# Tuning a nanobody against the RelE toxin

The nanobody in this example covers a largely helical face of RelE, a bacterial addiction module toxin. The surface has a hydrophobic center, charged residues around its rim and a β-strand along one side.

Target sequence: MEYEIRYYSEAVQDEILDLPDTLAARYVVLTRRMVALGPNLGEPHTKAMKSGLFELRLKGAEGIARVFYCTQVGRRIVMLHSFVKKTNRTPPRELDTAMSRLKEVKHENA

Starting nanobody: EVQLVESGGGLVQPGGSLRLSCAASGFTFSLNWMSWVRQAPGKGLEWVAVIITGIGFTDYVDSVKGRFTISRDNAKKSLYLQMNSLRAEDTAVYYCARSAPPYSSSSSGGLGVRGQGTLVTVSS

The two are predicted to dock like this:
Amino acid sequence: MEYEIRYYSEAVQDEILDLPDTLAARYVVLTRRMVALGPNLGEPHTKAMKSGLFELRLKGAEGIARVFYCTQVGRRIVMLHSFVKKTNRTPPRELDTAMSRLKEVKHENA
Amino acid sequence: EVQLVESGGGLVQPGGSLRLSCAASGFTFSLNWMSWVRQAPGKGLEWVAVIITGIGFTDYVDSVKGRFTISRDNAKKSLYLQMNSLRAEDTAVYYCARSAPPYSSSSSGGLGVRGQGTLVTVSS
Repeated sequence: MEYEIRYYSEAVQDEILDLPDTLAARYVVLTRRMVALGPNLGEPHTKAMKSGLFELRLKGAEGIARVFYCTQVGRRIVMLHSFVKKTNRTPPRELDTAMSRLKEVKHENA
Repeated sequence: EVQLVESGGGLVQPGGSLRLSCAASGFTFSLNWMSWVRQAPGKGLEWVAVIITGIGFTDYVDSVKGRFTISRDNAKKSLYLQMNSLRAEDTAVYYCARSAPPYSSSSSGGLGVRGQGTLVTVSS
């Protein structure tokens, strides 16, 4: 059985659809692998973080983007938040948003 | 207002070919991911193919890889699906859609299926 991908909200889905072209292509390629192989592809593509949060790492001609996600029972991947990096640091606000949404999704799943 | 109008469906024998077209209006066509989705009789929607913007990246559901080709003409605001080596299981209503990432849950993934679609029947 393959994994399926869900989105925290339509807004998160829209963020993905608005990615620059080569970052969007990387998203499609890597998510195909996640569906087939599971959510933790490993560095440099994904990183497992605290509390069940994961980070999908997109790199392309337009720069760098990050997509935060988690997993749910039943082979589900939930995309929580994405952003395009403007600097070499992740703004704390982006991580805070992802963690808040993670808590919400885990509460609904329980 | 967004409009998507599919055409080119019909009755075809197994092993045959069809070319589907989709005329788009009401949005900036060239800046949007475009997809084909299909619905077989009595079944849910199934994502078939995606084409993202300017670089021409495409991907397909495994069951149609090597047989179907998605393409777009941004000047004509048109999306196409060339379907070769058709099989009975390809029988479905085909819809073009703005804005679904692949591998998402079909009915809740925010697919913008417009118009009535175009019926493809593959039958001897």

All structures here are computational predictions, and each outcome is calculated from the modelled interface rather than measured. Residues are numbered sequentially along each chain, not by an antibody scheme.

The binder's CDR1 lies over target Leu17, Ala24 and Val28. CDR2 follows the target helix from Asp21 to Arg32, and CDR3 reaches the strand carrying Glu4, Ile5 and Tyr7. Mutations are always in the binder, and each variant is built from and compared with the reference, the best design so far.

## 1. Ser104→Thr

Ser104 in CDR3 only grazes target Ile5 and Tyr7. With threonine, predicted binding is essentially unchanged, and the starting design remains the reference. The added methyl group finds no new contact.

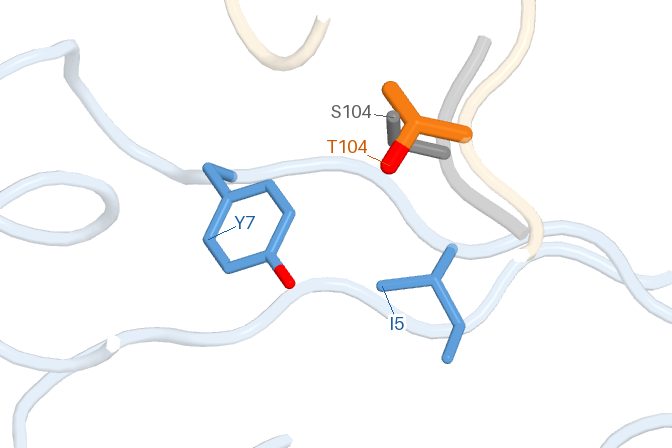
Ser104→Thr near target Ile5 and Tyr7, with the old side chain gray, the new one orange and target residues blue. Only one of the repeated predictions is pictured each time, with dashes for its possible hydrogen bonds; some don't hold up in repeat predictions, and the text doesn't count them.

## 2. Phe57→Tyr

Phe57 in CDR2 rests on target Ala25, Val28 and Val29. Predicted affinity falls with tyrosine, and the variant cannot be placed reliably on the target. A hydroxyl may be costly to bury against these nonpolar side chains.

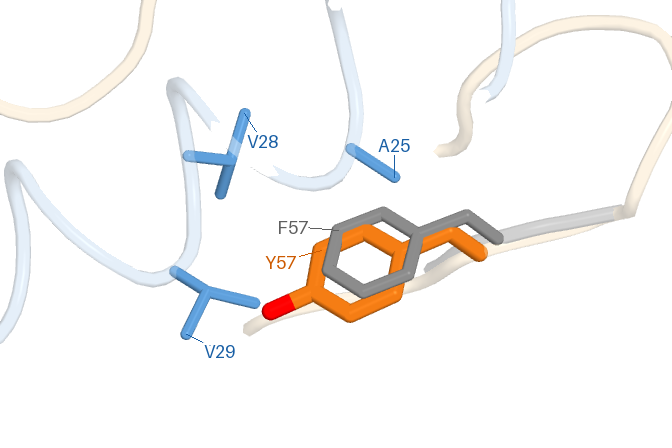
Phe57→Tyr with target Ala25, Val28 and Val29.

## 3. Gly54→Tyr

Gly54 in CDR2 makes marginal contact with target Asp21. Tyrosine leaves predicted affinity about level and is not kept. The ring lies against target Asp21 and Thr22, but binder Ile55 loses its packing with Thr22, and binder Asp59 with target Arg32. Gains and losses plausibly cancel.

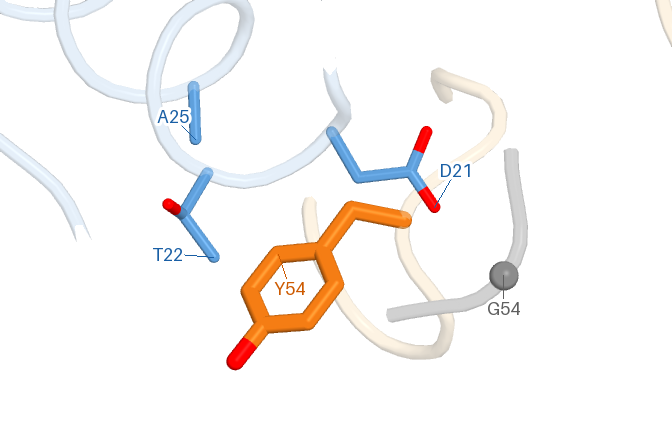
Gly54→Tyr with target Asp21, Thr22 and Ala25.

## 4. Pro102→Ala

Pro102 in CDR3 sits against target Val28. The mutation is computed to be neutral, so proline stays. Alanine only brushes target Ile5, and binder Pro101 loses its packing. New backbone hydrogen bonds from the loop to target Tyr7 and Gln13 may compensate.

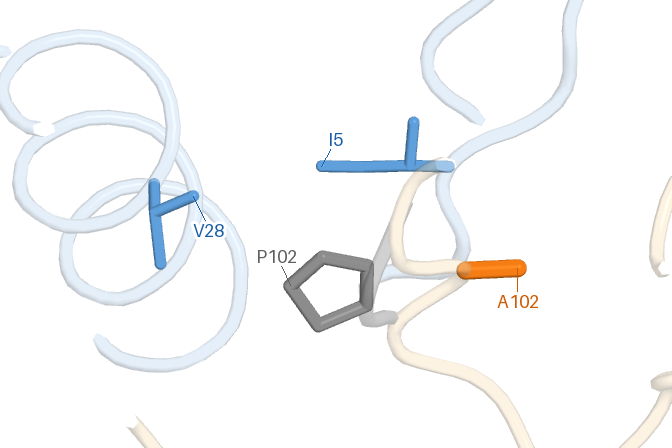
Pro102→Ala with target Ile5 and Val28.

## 5. Trp33→Gln

Trp33 in CDR1 covers target Leu17, Ala24 and Val28 and hydrogen-bonds to the Leu17 backbone. Predicted binding is weaker with glutamine, and no dependable model of the complex emerges. Glutamine can donate a hydrogen bond, but probably cannot replace the indole's broad nonpolar face.

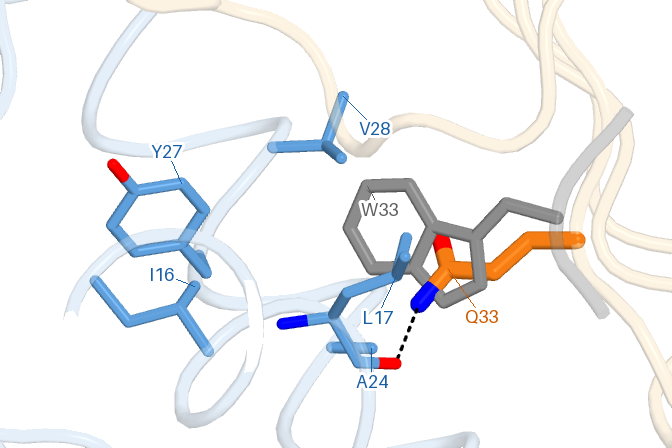
Trp33→Gln with target Leu17, Ala24 and Val28.

## 6. Pro101→Leu

Pro101 in CDR3 contacts target Tyr7, Gln13 and Leu17. Predicted affinity rises, and this variant becomes the reference. Leucine keeps those partners and also reaches target Ile16, while binder Ser108 settles against target Arg6. The longer, branched side chain appears to fill this hydrophobic site more completely.

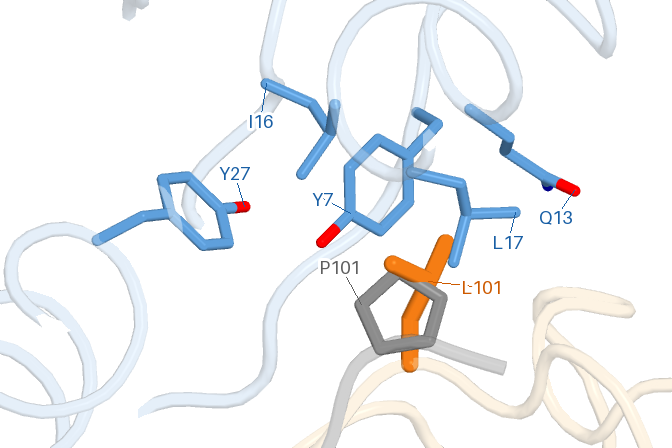
Pro101→Leu with target Tyr7, Gln13, Ile16 and Leu17.

## 7. Phe57→Asp, Leu101→Asn and Ser104→Asp

Phe57 covers target Ala25, Val28 and Val29, Leu101 fills the site around target Ile16, and Ser104 skims the strand. Predicted binding is greatly reduced, and the binder's position becomes uncertain. Placing polar groups on two hydrophobic patches is a likely cause, though the mutations' effects cannot be separated.

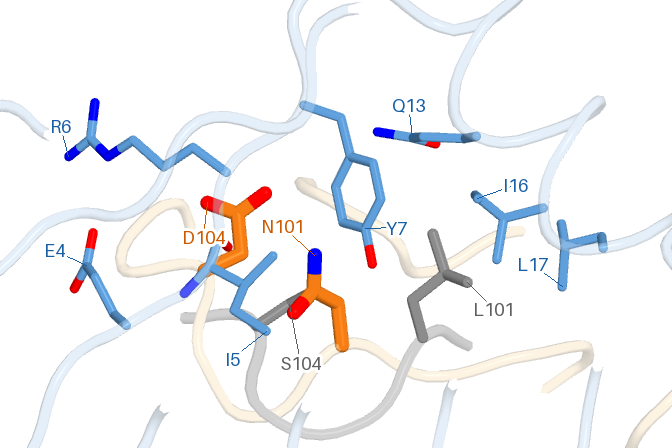
Leu101→Asn and Ser104→Asp, overlaid on the reference pose, with target Ile5, Tyr7, Ile16 and Leu17.

## 8. Tyr103→Asp

Tyr103 in CDR3 forms a backbone-to-backbone hydrogen bond with target Ile5 and lies across Thr31, Arg32 and Val35. Predicted affinity decreases sharply. Aspartate touches target Ile5 and Val35, but the hydrogen bond is gone, and binder Leu101 no longer reaches target Ile16. A new salt bridge from binder Asp62 to target Arg32 does not make up the loss. The ring probably helps seat the whole loop.

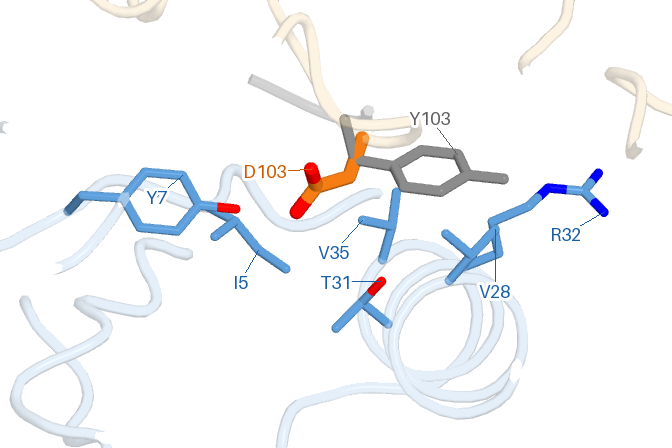
Tyr103→Asp with target Ile5, Thr31, Arg32 and Val35.

## 9. Asp59→Phe

Asp59 in CDR2 touches target Val28 and forms a salt bridge with Arg32. Predicted binding is about the same with phenylalanine, so aspartate is retained. The new ring covers target Ala25, Val28 and Val29, but binder Phe57 loses both valines, and binder Asp62 takes over the salt bridge. The interface seems mainly to reassign its contacts.

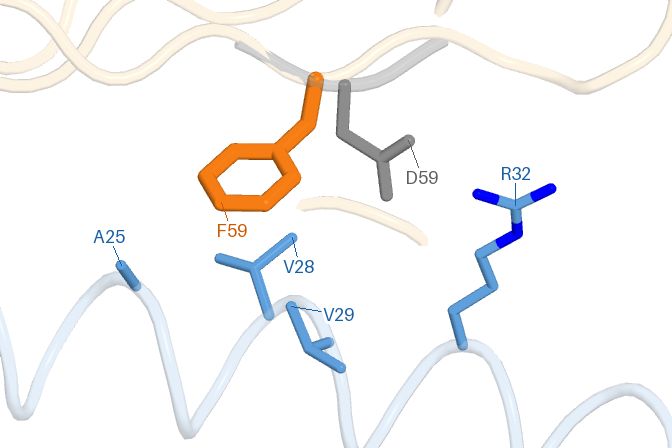
Asp59→Phe with target Ala25, Val28, Val29 and Arg32.

## 10. Tyr103→Leu

Leucine replaces the tyrosine that links target Ile5 with Thr31, Arg32 and Val35. The change is computed to be unfavorable. Leu103 holds no consistent contact with the target, which suggests that hydrophobicity alone cannot replace the ring's reach and flat shape.

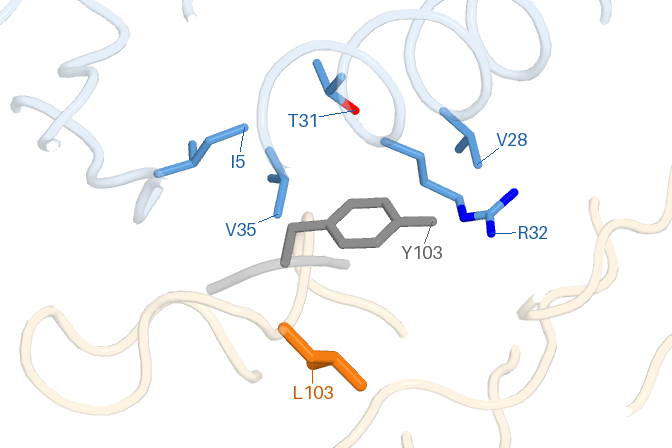
Tyr103→Leu with target Ile5, Thr31, Arg32 and Val35.

## 11. Ile55→Val, Tyr103→Asp and Ser108→Gln

Ile55 lies on target Asp21 and Thr22, Tyr103 spans strand and helix, and Ser108 meets target Arg6. Predicted affinity falls steeply. Val55 and Asp103 make only glancing contacts, and Gln108 makes no lasting one. Tyr103→Asp causes a large loss alone in variant 8, so it could account for this result.

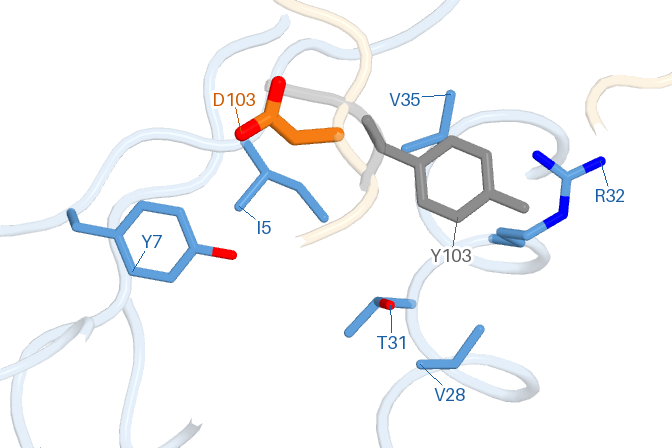
Tyr103→Asp with target Ile5, Tyr7, Arg32 and Val35.

## 12. Ile55→Val, Ser99→Gly and Leu101→Ala

These mutations shorten Ile55 at target Asp21 and Thr22, Ser99 at target Leu17, and Leu101 at target Tyr7, Gln13, Ile16 and Leu17. Predicted binding is much weaker. Of those target partners, Val55 keeps Asp21, Ala101 keeps only Tyr7, and Gly99 scarcely reaches Leu17. The combined loss of packing is the probable cause.

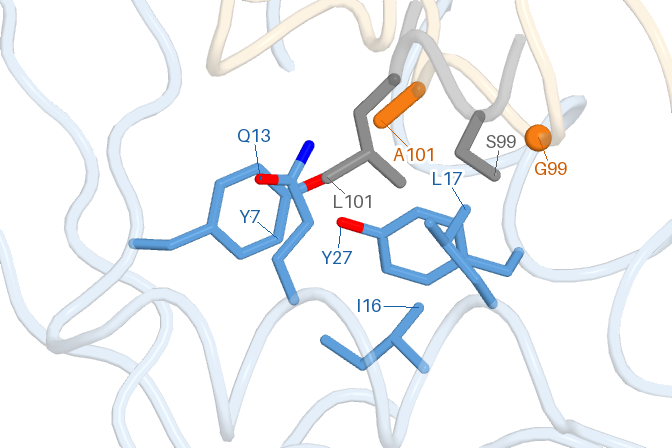
Leu101→Ala and Ser99→Gly with target Tyr7, Gln13, Ile16 and Leu17.

## 13. Ser99→Thr

Ser99 in CDR3 abuts target Leu17. With threonine, predicted affinity decreases. That contact survives, but binder Leu101 loses target Ile16, so the β-branched side chain may nudge the loop out of place.

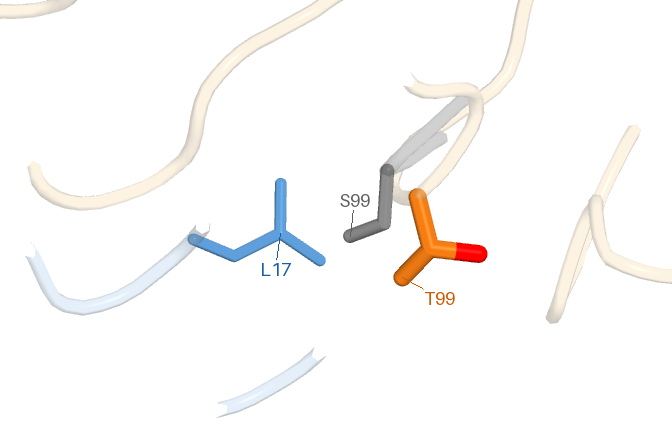
Ser99→Thr with target Leu17.

## 14. Trp33→Tyr, Ile52→Met and Ser108→Asp

Trp33 covers target Leu17, Ala24 and Val28, Ile52 touches target Ala24, and Ser108 meets target Arg6. The combination is computed to be strongly unfavorable. Without a trustworthy model of the complex, contacts cannot explain why, although variant 5 makes the loss of tryptophan a suspect.

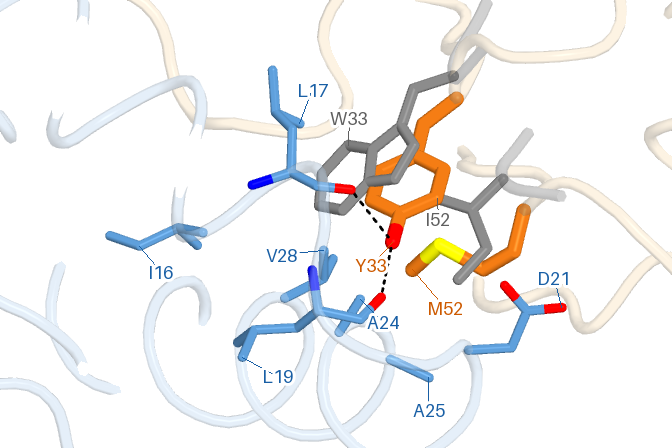
Trp33→Tyr and Ile52→Met with target Leu17, Ala24, Ala25 and Val28.

## 15. Tyr103→Lys

Lysine replaces the ring lying on target Thr31, Arg32 and Val35. Predicted binding is severely reduced. Lys103 contacts only target Glu4, the backbone bond to target Ile5 disappears, and binder Leu101 again loses target Ile16. Since aspartate, leucine and lysine all lose that bond, the missing ring is a likelier common cause than charge.

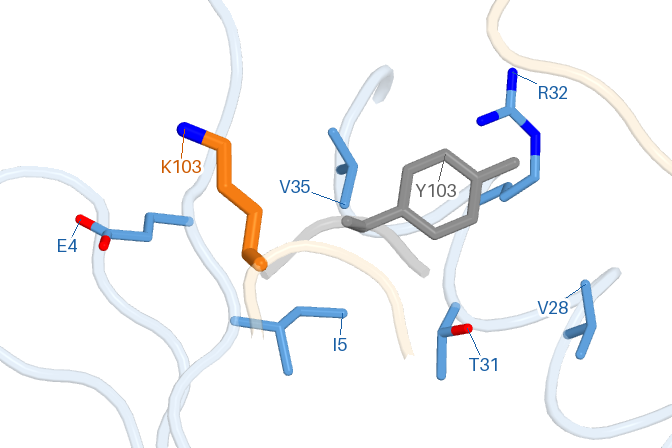
Tyr103→Lys with target Glu4, Ile5, Arg32 and Val35.

## 16. Thr53→Ile, Ser99→Ala and Leu101→Pro

Thr53 hydrogen-bonds to target Asp21, Ser99 and Leu101 both touch target Leu17, and Leu101 also meets Tyr7, Gln13 and Ile16. Predicted affinity falls. The hydrogen bond is lost, Ala99 only grazes Leu17, and Pro101 retains just target Tyr7 and Gln13. Reversing the mutation of variant 6 probably contributes.

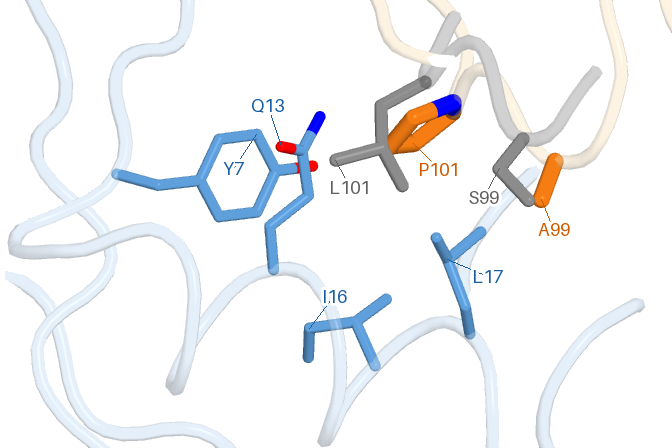
Leu101→Pro and Ser99→Ala with target Tyr7, Gln13, Ile16 and Leu17.

## 17. Thr53→Pro, Ile55→Ser and Ser106→Asp

Thr53 hydrogen-bonds to target Asp21, Ile55 rests on target Asp21 and Thr22, and Ser106 has no stable partner. Predicted binding is improved, and all three mutations enter the reference. Pro53 gives up the hydrogen bond, but Ser55 bonds to Asp21 through both backbone and side chain. Asp106 remains unengaged, while binder Tyr103 gains packing against target Ile5. A small polar residue may suit the acidic rim better than isoleucine, but no mutation here is tested alone.

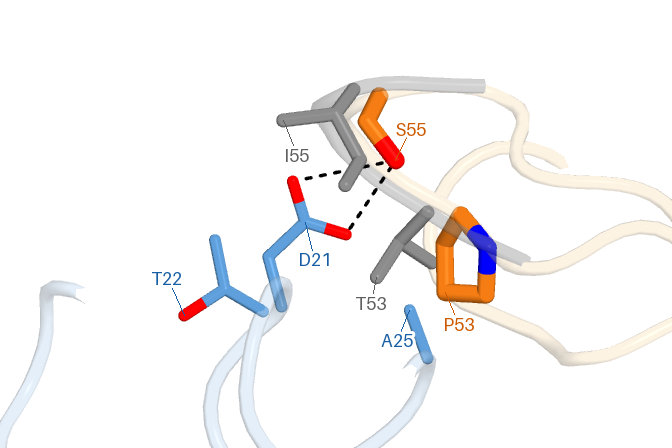
Ile55→Ser and Thr53→Pro with target Asp21, Thr22 and Ala25.

## 18. Ile52→Leu

In the reference, Ile52 of CDR2 contacts target Ala24. Predicted affinity increases with leucine, making this variant the new reference. Leu52 covers both Ala24 and Ala25, and binder Ser105 gains packing against target Glu4. Moving the branch point outward probably gives a closer fit over the two small alanines.

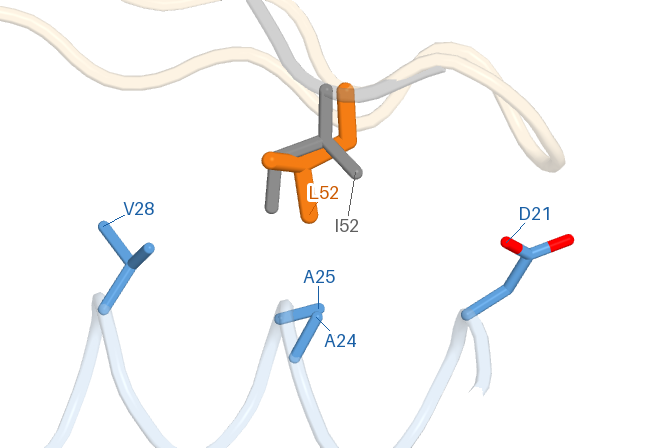
Ile52→Leu with target Asp21, Ala24, Ala25 and Val28.

## 19. Leu52→Lys, Ser55→His and Leu101→Met

Leu52 covers target Ala24 and Ala25, the Ser55 backbone bonds to target Asp21, and Leu101 fills the site around target Ile16. Predicted binding is far weaker, and the reference stands. No reliable bound arrangement is found. Burying lysine's charge against the alanines may contribute, but the three effects are not isolated.

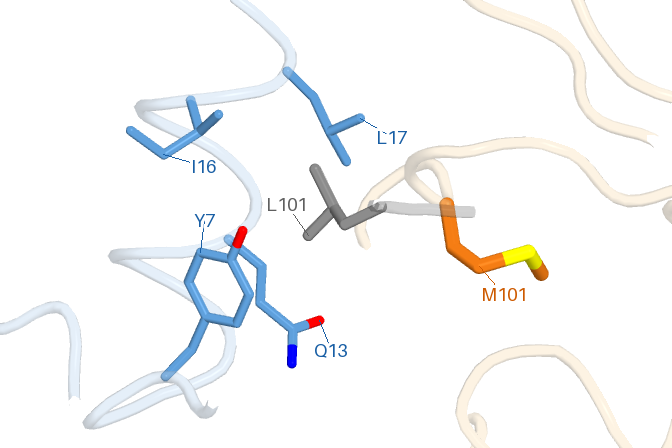
Leu101→Met, overlaid on the reference pose, with target Tyr7, Gln13, Ile16 and Leu17.

## The resulting design

Variant 18 is the best design overall, with much stronger predicted binding than the starting nanobody. It carries Ile52→Leu, Thr53→Pro, Ile55→Ser, Pro101→Leu and Ser106→Asp, and its interface is modelled with confidence.

Final sequence: EVQLVESGGGLVQPGGSLRLSCAASGFTFSLNWMSWVRQAPGKGLEWVAVILPGSGFTDYVDSVKGRFTISRDNAKKSLYLQMNSLRAEDTAVYYCARSALPYSSDSSGGLGVRGQGTLVTVSS

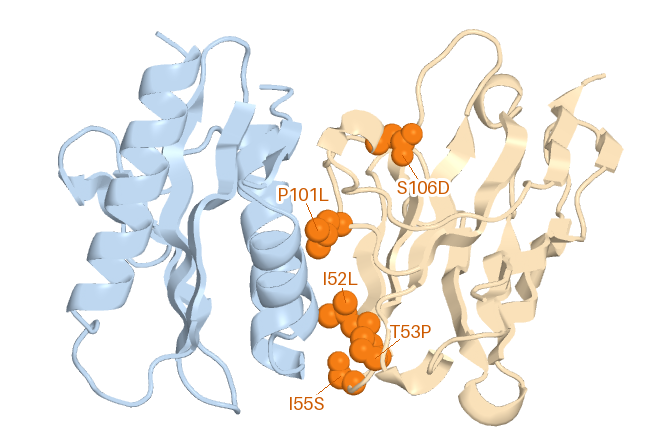
The final complex, with RelE pale blue, the nanobody pale orange and the side chains that differ from the start as orange spheres.

## What RelE asks of a binder

The predictions favor three aromatic anchors in the binder: Trp33 over target Leu17, Ala24 and Val28, Phe57 over target Ala25, Val28 and Val29, and Tyr103 against the helix, with its backbone bonded to target Ile5. Every replacement tried at these positions lowers predicted affinity, even the addition of a hydroxyl to Phe57.

Beside these anchors, the models prefer well-fitted aliphatic side chains: leucine at 101 to reach target Ile16, and leucine at 52 to cover target Ala24 and Ala25. At position 99, serine is preferred to the bulkier threonine. On the rim, a hydrogen-bonding serine at 55 facing target Asp21 is favored in combination with Pro53 and Asp106. Binder positions 54, 59, 102 and 104 tolerate the single mutations tried, without predicted gain.

The predictions argue against placing charged or polar groups on the hydrophobic center, shrinking the side chains that cover it, and making CDR3 changes that cost the loop its contacts with target Ile5 and Ile16.